A tyrosine in a short loop between two helices is the landmark of this site on a transcriptional repressor from Ruminococcus (the sequence may be just one domain). The helix before it carries isoleucines and a phenylalanine, mixed with arginines. The binder is a 64-residue minibinder that meets the target with its second and third helices.

Target: MIINTNRIFRRIIMRYSKQRELVLKTVLENKIHPNAEFVYNTLKEEYPDLSLGTVYRNLNSLVKNDMLRKISIPNGSDCFDGTLAEHQHLVCTQCGKVIDICIPELEKVSNNVLIKTGFTINSSSLAFEGICKECNK

Starting binder: SEDEELKEAYLRELERQGVPVSPQEAEDVILGFMENFKDILGREPTMEDKVALYEVALAYLKSQ

A model of the two together, with the target as the first chain:
């Protein structure tokens, strides 16, 4: 804890903590796999001093602290997901649409890895990249 | 530069004290504090201000 808290430094810390809270809440409330630009545009109306850089830094920090997941978009901006339960993503490489999917058979894959190698899988990350039905026309 | 030396000292001290933070997260904290300093005071931090901001950021990260 800061030994001698200056009122200005206390405001700096509290504002930083608020910014992090706002970014997290925005992703959790918008289950569309928002990217940083979406989060920024959503928040800038009420919080005009919040920069895109600050939003991006907070999103990446939240991912590193396991409070969000990052979905890599080929040739596009990464997206963020507040749903931490096991699931997978389909990413369209033409339009950028992201679809949630659950593939129960992936549990068998993890078991087969253990059987073949003795390696215990504690976590995995899988996204499918392809062309969605709409872009395949 | 003096800015780079100050950053390196901050990161080294966090590692020395065993604070469970990545270098990237630690950099994000100090950058965020500097941005908020500028917004609140309406001026760029001087070197003396930066020293204080790094000390505050280190204390903040230790308390997490």
């Amino acid at each position: 804890m800061i030994i001698n808290t200056n009122r200005i430094f206390r405001r700096i810390i509290m504002r930083y903590s608020k910014q992090r809270e706002l970014v997290l809440k925005t992703v959790l409330e918008n289950k569309i796999h928002p990217n940083a630009e979406f989060v920024y545009n959503t928040l800038k109306e009420e919080y005009p001093d919040l920069s895109l850089g600050t939003v991006y830094r907070n999103l990446n920090s939240l991912v590193k602290n396991d409070m969000l997941r990052k979905i890599s978009i080929p040739n596009g901006s990464d997206c963020f997901d507040g749903t931490l339960a096991e699931h997978q993503h389909l990413v369209c490489t033409q339009c950028g649409k992201v679809i949630d999917i659950c593939i129960p058979e992936l549990e068998k894959v993890s078991n087969n890895v253990l059987i073949k190698t003795g390696f215990t899988i504690n976590s995995s990350s899988l996204a499918f990249e392809g062309i969605c039905k709409e872009c395949n026309k | 530069s003096e800015d780079e030396e100050l950053k390196e000292a901050y990161l080294r001290e966090l590692e020395r004290q065993g604070v469970p933070v990545s270098p990237q997260e630690a950099e994000d904290v100090i950058l965020g504090f500097m941005e908020n300093f500028k917004d609140i005071l309406g001026r760029e931090p001087t070197m003396e201000d930066k020293v204080a901001l790094y000390e505050v950021a280190l204390a903040y990260l230790k308390s997490q």

All structures and binding effects here are computed, not measured, and may be mistaken. Every mutation is in the binder, and each variant is made from, and compared with, the best design so far.

## Variant 1: V29Y, A52M

In the binder, V29 rests against the target's Y16, and A52 against its F9. Enlarging both is predicted to be harmful, and the model can no longer place the binder reliably. These spots may have little spare room, though either mutation alone could be responsible.

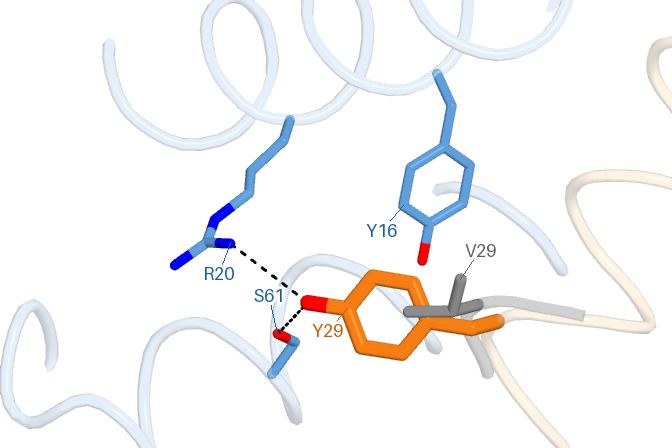
V29Y near target Y16, R20 and S61, with the old side chain gray, the new one orange and target residues blue. The close-ups each come from a single predicted structure, whose polar contacts are dashed; the description keeps to bonds found in a majority of the models.

## Variant 2: E35N, N36L, Y60F

Binder E35 forms a salt bridge with target R57 and a hydrogen bond with T54. Binder N36 hydrogen-bonds to the target's Q19 and I12 backbone, while Y60 leans on the target's I13 and Y16. The trio is predicted to be harmful, leaving the binding mode uncertain. It removes a charge and several hydrogen-bonding groups at once, so no single loss can be blamed.

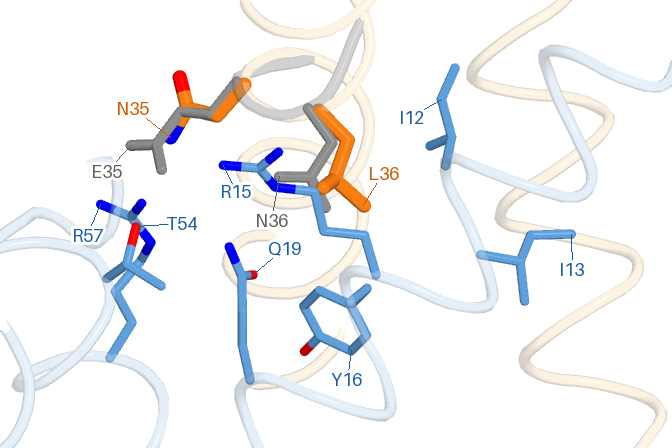
N36L and E35N laid onto the earlier pose, near target I12, Q19, T54 and R57.

## Variant 3: G32W, D39E

The binder's G32 only grazes target Y16, and its D39 pairs with target R15. This variant is predicted to be harmful, and no dependable complex emerges. Glutamate keeps the charge, so I suspect the bulky tryptophan more, but neither is tested alone.

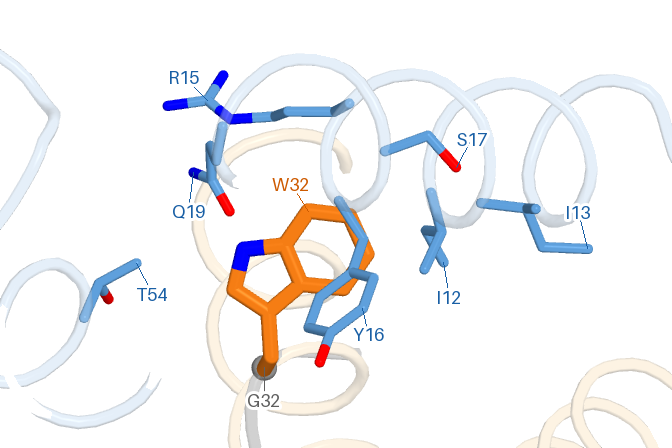
G32W laid onto the earlier pose, near target Y16, S17 and Q19.

## Variant 4: I40F, Y60I

Binder I40 lies against the target's R11 and I12, and binder Y60 against its I13 and Y16. Swapping these two is predicted to be harmful, with no clear placement of the binder. Both replacements are hydrophobic, which suggests that shape matters as well as greasiness.

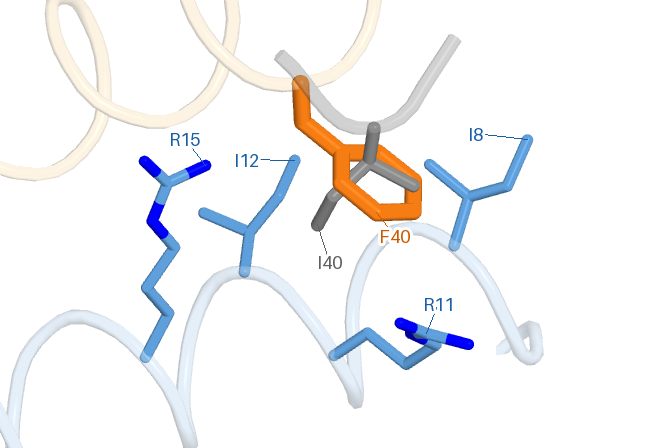
I40F beside target I8, R11, I12 and R15.

## Variant 5: E35W, I40D

These mutations replace the binder's E35, partner of target R57 and T54, and its I40, which covers target R11 and I12. The predicted effect is harmful, and the pose becomes unreliable. Aspartate might seem suited to the nearby arginines, but it probably covers I12 poorly, and tryptophan cannot form a salt bridge.

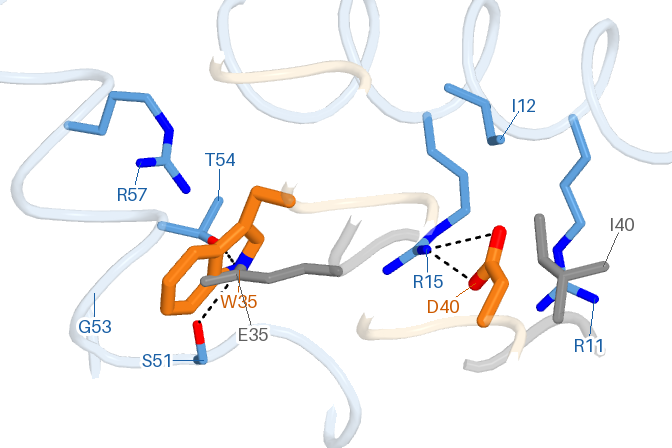
E35W and I40D, with target R11, I12, R15, T54 and R57.

## Variant 6: E25D, F33K

Binder E25 touches target N65, and F33 sits among the target's I12, I13 and Y16. The pair is predicted to be very harmful, and the model finds no convincing complex. Shortening a glutamate is a modest change, so the likelier culprit is a charge replacing a ring in that hydrophobic cluster.

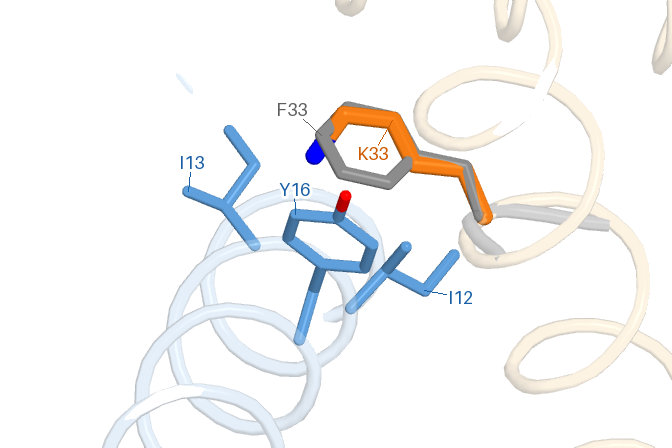
F33K laid onto the earlier pose, among target I12, I13 and Y16.

## Variant 7: F33H, E35W

Here the binder's F33, nestled against target I12, I13 and Y16, becomes histidine, and E35, paired with target R57, becomes tryptophan. Together they are predicted to be harmful, and the binder's position is in doubt. Histidine keeps a ring, but a smaller, more polar one that may suit isoleucines less. The loss of E35's charge could also contribute.

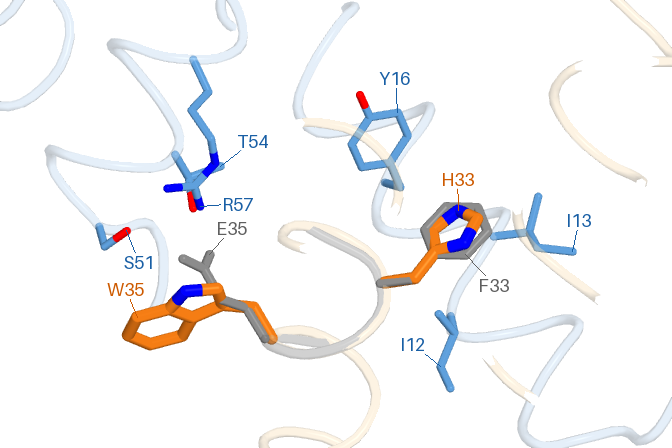
E35W and F33H laid onto the earlier pose, near target I12, I13, Y16 and R57.

## Variant 8: F33E, A52K

Both old residues face nonpolar parts of the target: F33 meets I12, I13 and the Y16 ring, and A52 meets F9. Giving them charges is predicted to be very harmful, with no trustworthy pose. Burying a charge means stripping away its water, and this surface probably offers little in return.

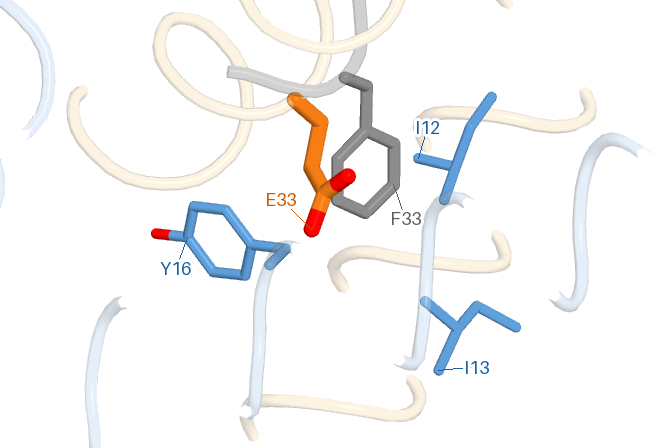
F33E facing target I12, I13 and Y16.

## Variant 9: D28N, L53R

The binder's D28 lies against target R57, and its L53 against target F9. Prediction marks this combination as very harmful, and the docking is unresolved. Arginine may disrupt the hydrophobic contact with F9, while asparagine gives up a negative charge near R57.

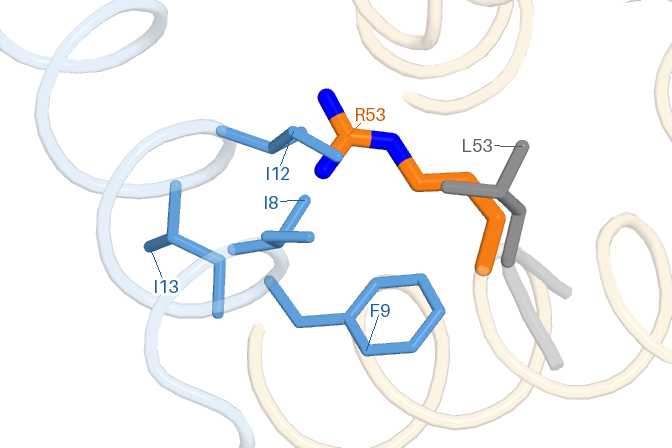
L53R laid onto the earlier pose, near target I8, F9, I12 and I13.

## Variant 10: V29I, E35Q

Binder V29, next to target Y16, gains one carbon, and E35, which holds target R57 and T54, becomes an amide. Even these conservative mutations are predicted to be harmful, and the complex is poorly defined. Every variant replacing E35 has lost ground, hinting that this pose relies on its salt bridge, though each carried other mutations too.

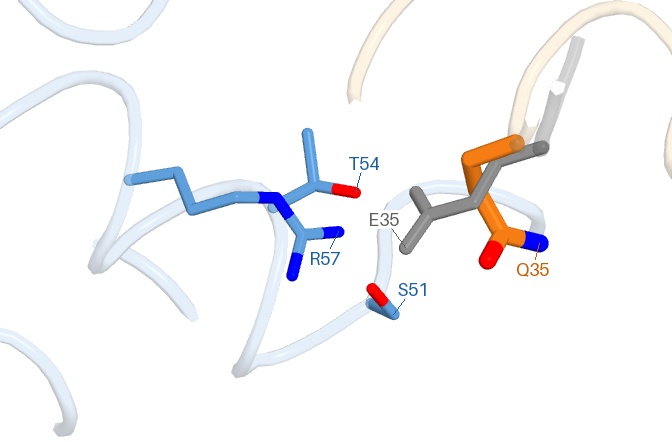
E35Q near target S51, T54 and R57.

## Variant 11: D28F, F37I

In the binder, D28 contacts target R57 and F37 contacts target I12. The result is predicted to be harmful, without a credible binding mode. Isoleucine may not reach I12 as the ring does, but the contacts cannot separate that from the effect of D28F.

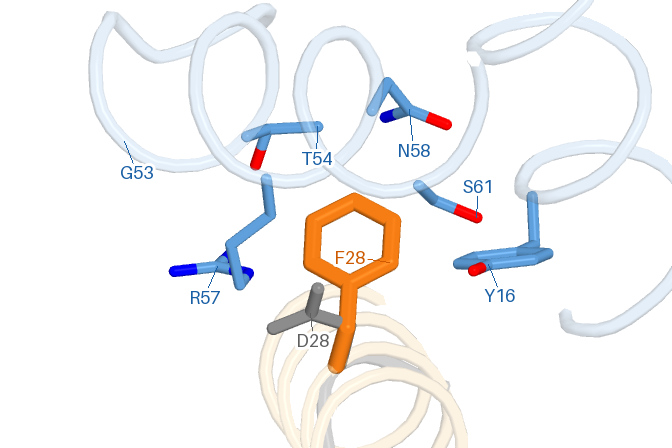
D28F laid onto the earlier pose, near target Y16, R57 and S61.

## Variant 12: L31E, L41W

Two binder leucines change: L31, against target R57, and L41, against target I8. This is predicted to be very harmful, and the binder cannot be positioned with any certainty. Tryptophan may be too large beside I8, and a neighboring arginine evidently does not guarantee a gain from adding glutamate.

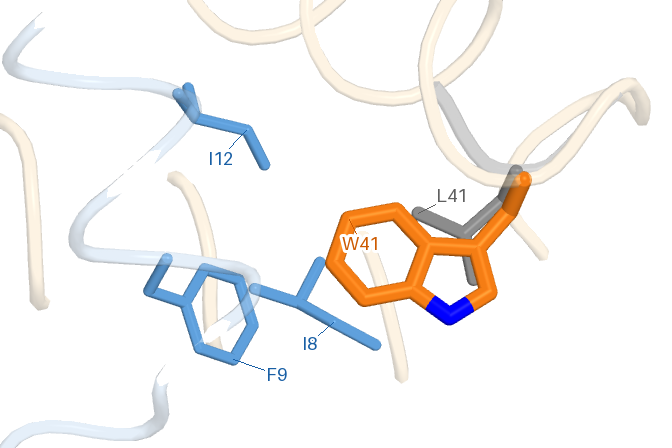
L41W laid onto the earlier pose, near target I8, F9 and I12.

## Variant 13: E25S, N36I

Binder E25 touches target N65, while N36 lies against the target's I12 and R15 and hydrogen-bonds to its Q19 and I12 backbone. The pair is predicted to be helpful and is carried forward.

Binder S25 only brushes target K64 and N65. Binder I36 gives up the hydrogen bonds but contacts target I12, R15 and Y16, while binder I40 loses touch with I12. Added nonpolar contact may compensate, or the gain may come from the serine.

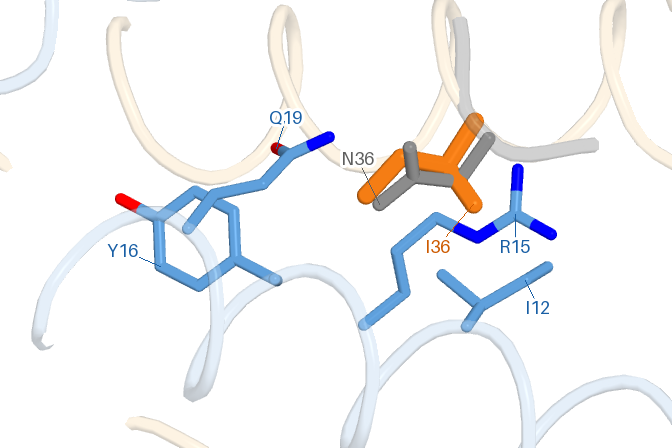
N36I among target I12, R15, Y16 and Q19.

## Variant 14: Q24W, I36N

The binder's Q24 touches target K64, and I36, against target I12, R15 and Y16, reverts to asparagine. This variant is predicted to be helpful and becomes the best design so far, carrying E25S and Q24W.

Binder W24 spreads over target N60, S61 and K64, and N36 hydrogen-bonds to target R15 and Q19. Binder D28 gains a hydrogen bond to target Y16 and a salt bridge with R57. Binder I40 regains target I12, although V29 slips off target Y16. The broader tryptophan surface plausibly helps, and isoleucine at 36 is not needed to beat the start.

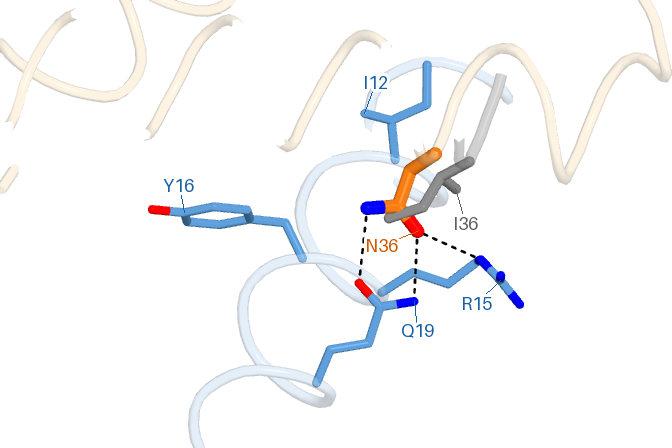
I36N among target I12, R15, Y16 and Q19.

## Variant 15: S25K, G32D

Binder S25 now hydrogen-bonds to target N65, and G32 makes only glancing contact with target Y16 and R57. The two mutations are predicted to be very harmful, with no settled pose. One possibility is that aspartate at 32 sits too close to the binder's own D28, so the two acids repel.

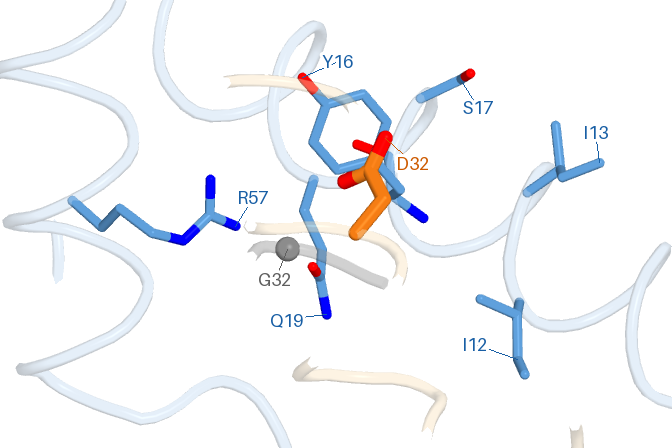
G32D laid onto the earlier pose, near target Y16, S17, Q19 and R57.

## Variant 16: S25K, D28Y, L41E

The binder's S25 bonds to target N65, and its L41 covers target I8. Its D28 hydrogen-bonds to target Y16 and S61 and pairs with R57. Replacing all three is predicted to be very harmful, and the model offers no reliable arrangement. A charge against I8 is a plausible cause, as is losing the polar contacts with nothing to replace them.

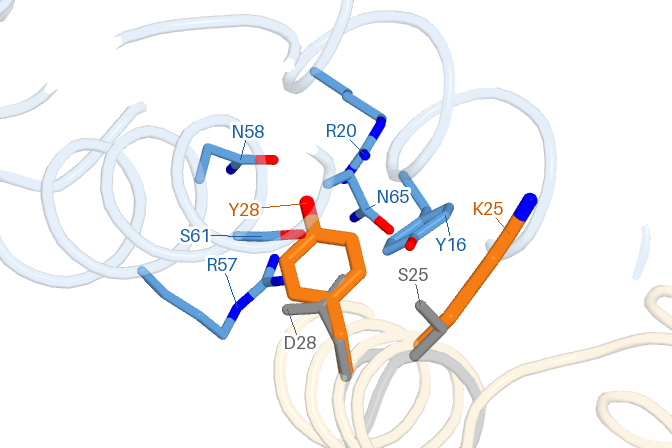
D28Y and S25K laid onto the earlier pose, near target Y16, R57, S61 and N65.

## Variant 17: G32P, V56N

Binder G32 skims target Y16 and R57, while V56 sits against target F9 and I13. The predicted outcome is very harmful, and the complex is left uncertain. Proline tends to break a helix, and asparagine is a poor partner for a hydrophobic patch, so either could explain it.

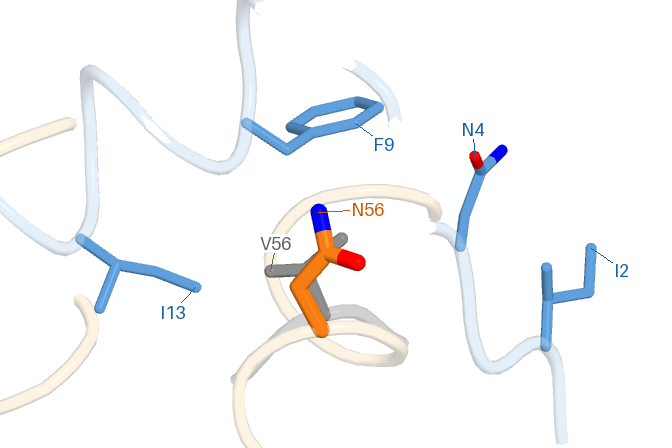
V56N near target F9 and I13.

## Variant 18: I40T, V56M

The binder's I40 touches target R11, I12 and R15, and its V56 touches target F9 and I13. These mutations are predicted to be very harmful.

Binder M56 keeps both of valine's partners. Binder T40 trades its packing for a hydrogen bond to target R15, while N36 loses its bond to R15 and gains one to the target's I12 backbone. Binder V29 returns to target Y16. The lost nonpolar cover at 40 is a likely cost, though methionine may also fit less well.

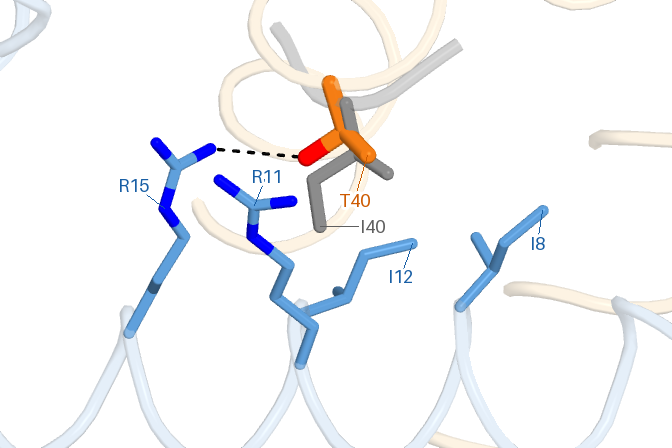
I40T beside target I8, R11, I12 and R15.

## Variant 19: S25K, D28Y, G32D

This variant replaces the binder's S25, bonded to target N65; D28, tied to target Y16, S61 and R57; and G32, which only just reaches Y16 and R57. The combination is predicted to be helpful, and it is kept.

The binder shifts on the target. Its Y28 settles among target Y16, R20, E21, L24, L62 and M67, hydrogen-bonding to R20 and the backbone of S17 and E21. Binder D32 forms a salt bridge with target R20 and a hydrogen bond to the S17 backbone. Binder K25 pairs with target E21, despite the like charge of target K18 nearby. Binder W24 moves onto the target's E21, L24 and K25, and binder E35 lets go of target T54 and R57.

Variant 15 differs only in lacking D28Y, so the tyrosine is decisive in this background, probably by anchoring the new pose. Variant 16 has that tyrosine, but it lacks D32 and carries L41E, and either difference could account for its poor showing.

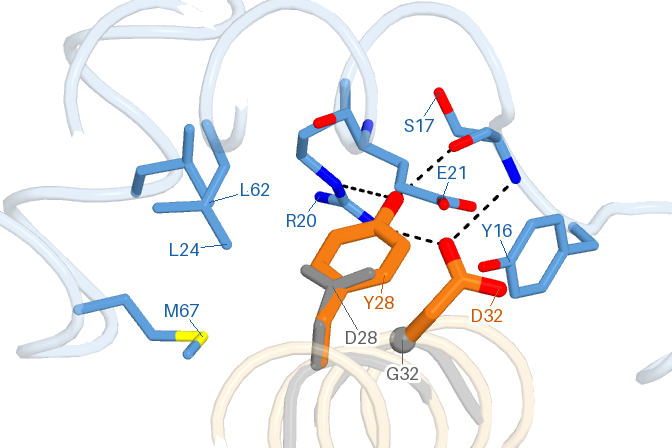
D28Y and G32D, with the old binder laid onto the new pose, among target Y16, S17, R20, E21, L24, L62 and M67.

## The resulting design

Variant 19 is the best overall, differing from the start by Q24W, E25K, D28Y and G32D. It is predicted to bind far better than the starting design, and its interface is modelled with confidence.

Final binder: SEDEELKEAYLRELERQGVPVSPWKAEYVILDFMENFKDILGREPTMEDKVALYEVALAYLKSQ

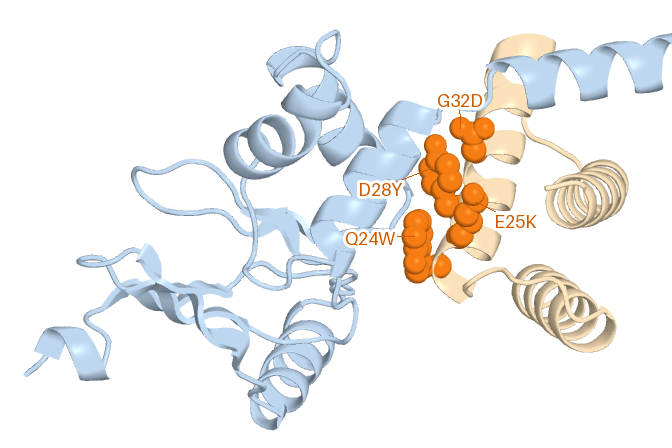
The whole final complex, with the target pale blue, the binder pale orange and the side chains that differ from the start as orange spheres.

The predictions favor a hydrophobic face against the target's I8, F9, I12 and I13. The binder supplies it with F33, F37, I40, L41, A52, L53, V56 and Y60. Every variant that altered this face fared worse, and those putting a charge at 33, 41, 52 or 53 fared far worse. Mutations always came in groups, so the pattern is stronger evidence than any single case.

Around the target's Y16, the predictions favor tyrosine at binder position 28, whose ring and hydroxyl suit a pocket that is partly greasy and partly polar. It works alongside aspartate at 32 for target R20, lysine at 25 for target E21, and tryptophan at 24 over target L24 and L28. Binder D39 supplies an acid for target R15, and N36 bonds to the neighboring target backbone, although isoleucine was also tolerated there in the earlier pose.

The things to avoid, on these predictions, are charged, polar or oversized side chains on the hydrophobic face, proline within the binding helix, and the K25 and D32 pair without Y28 beside it.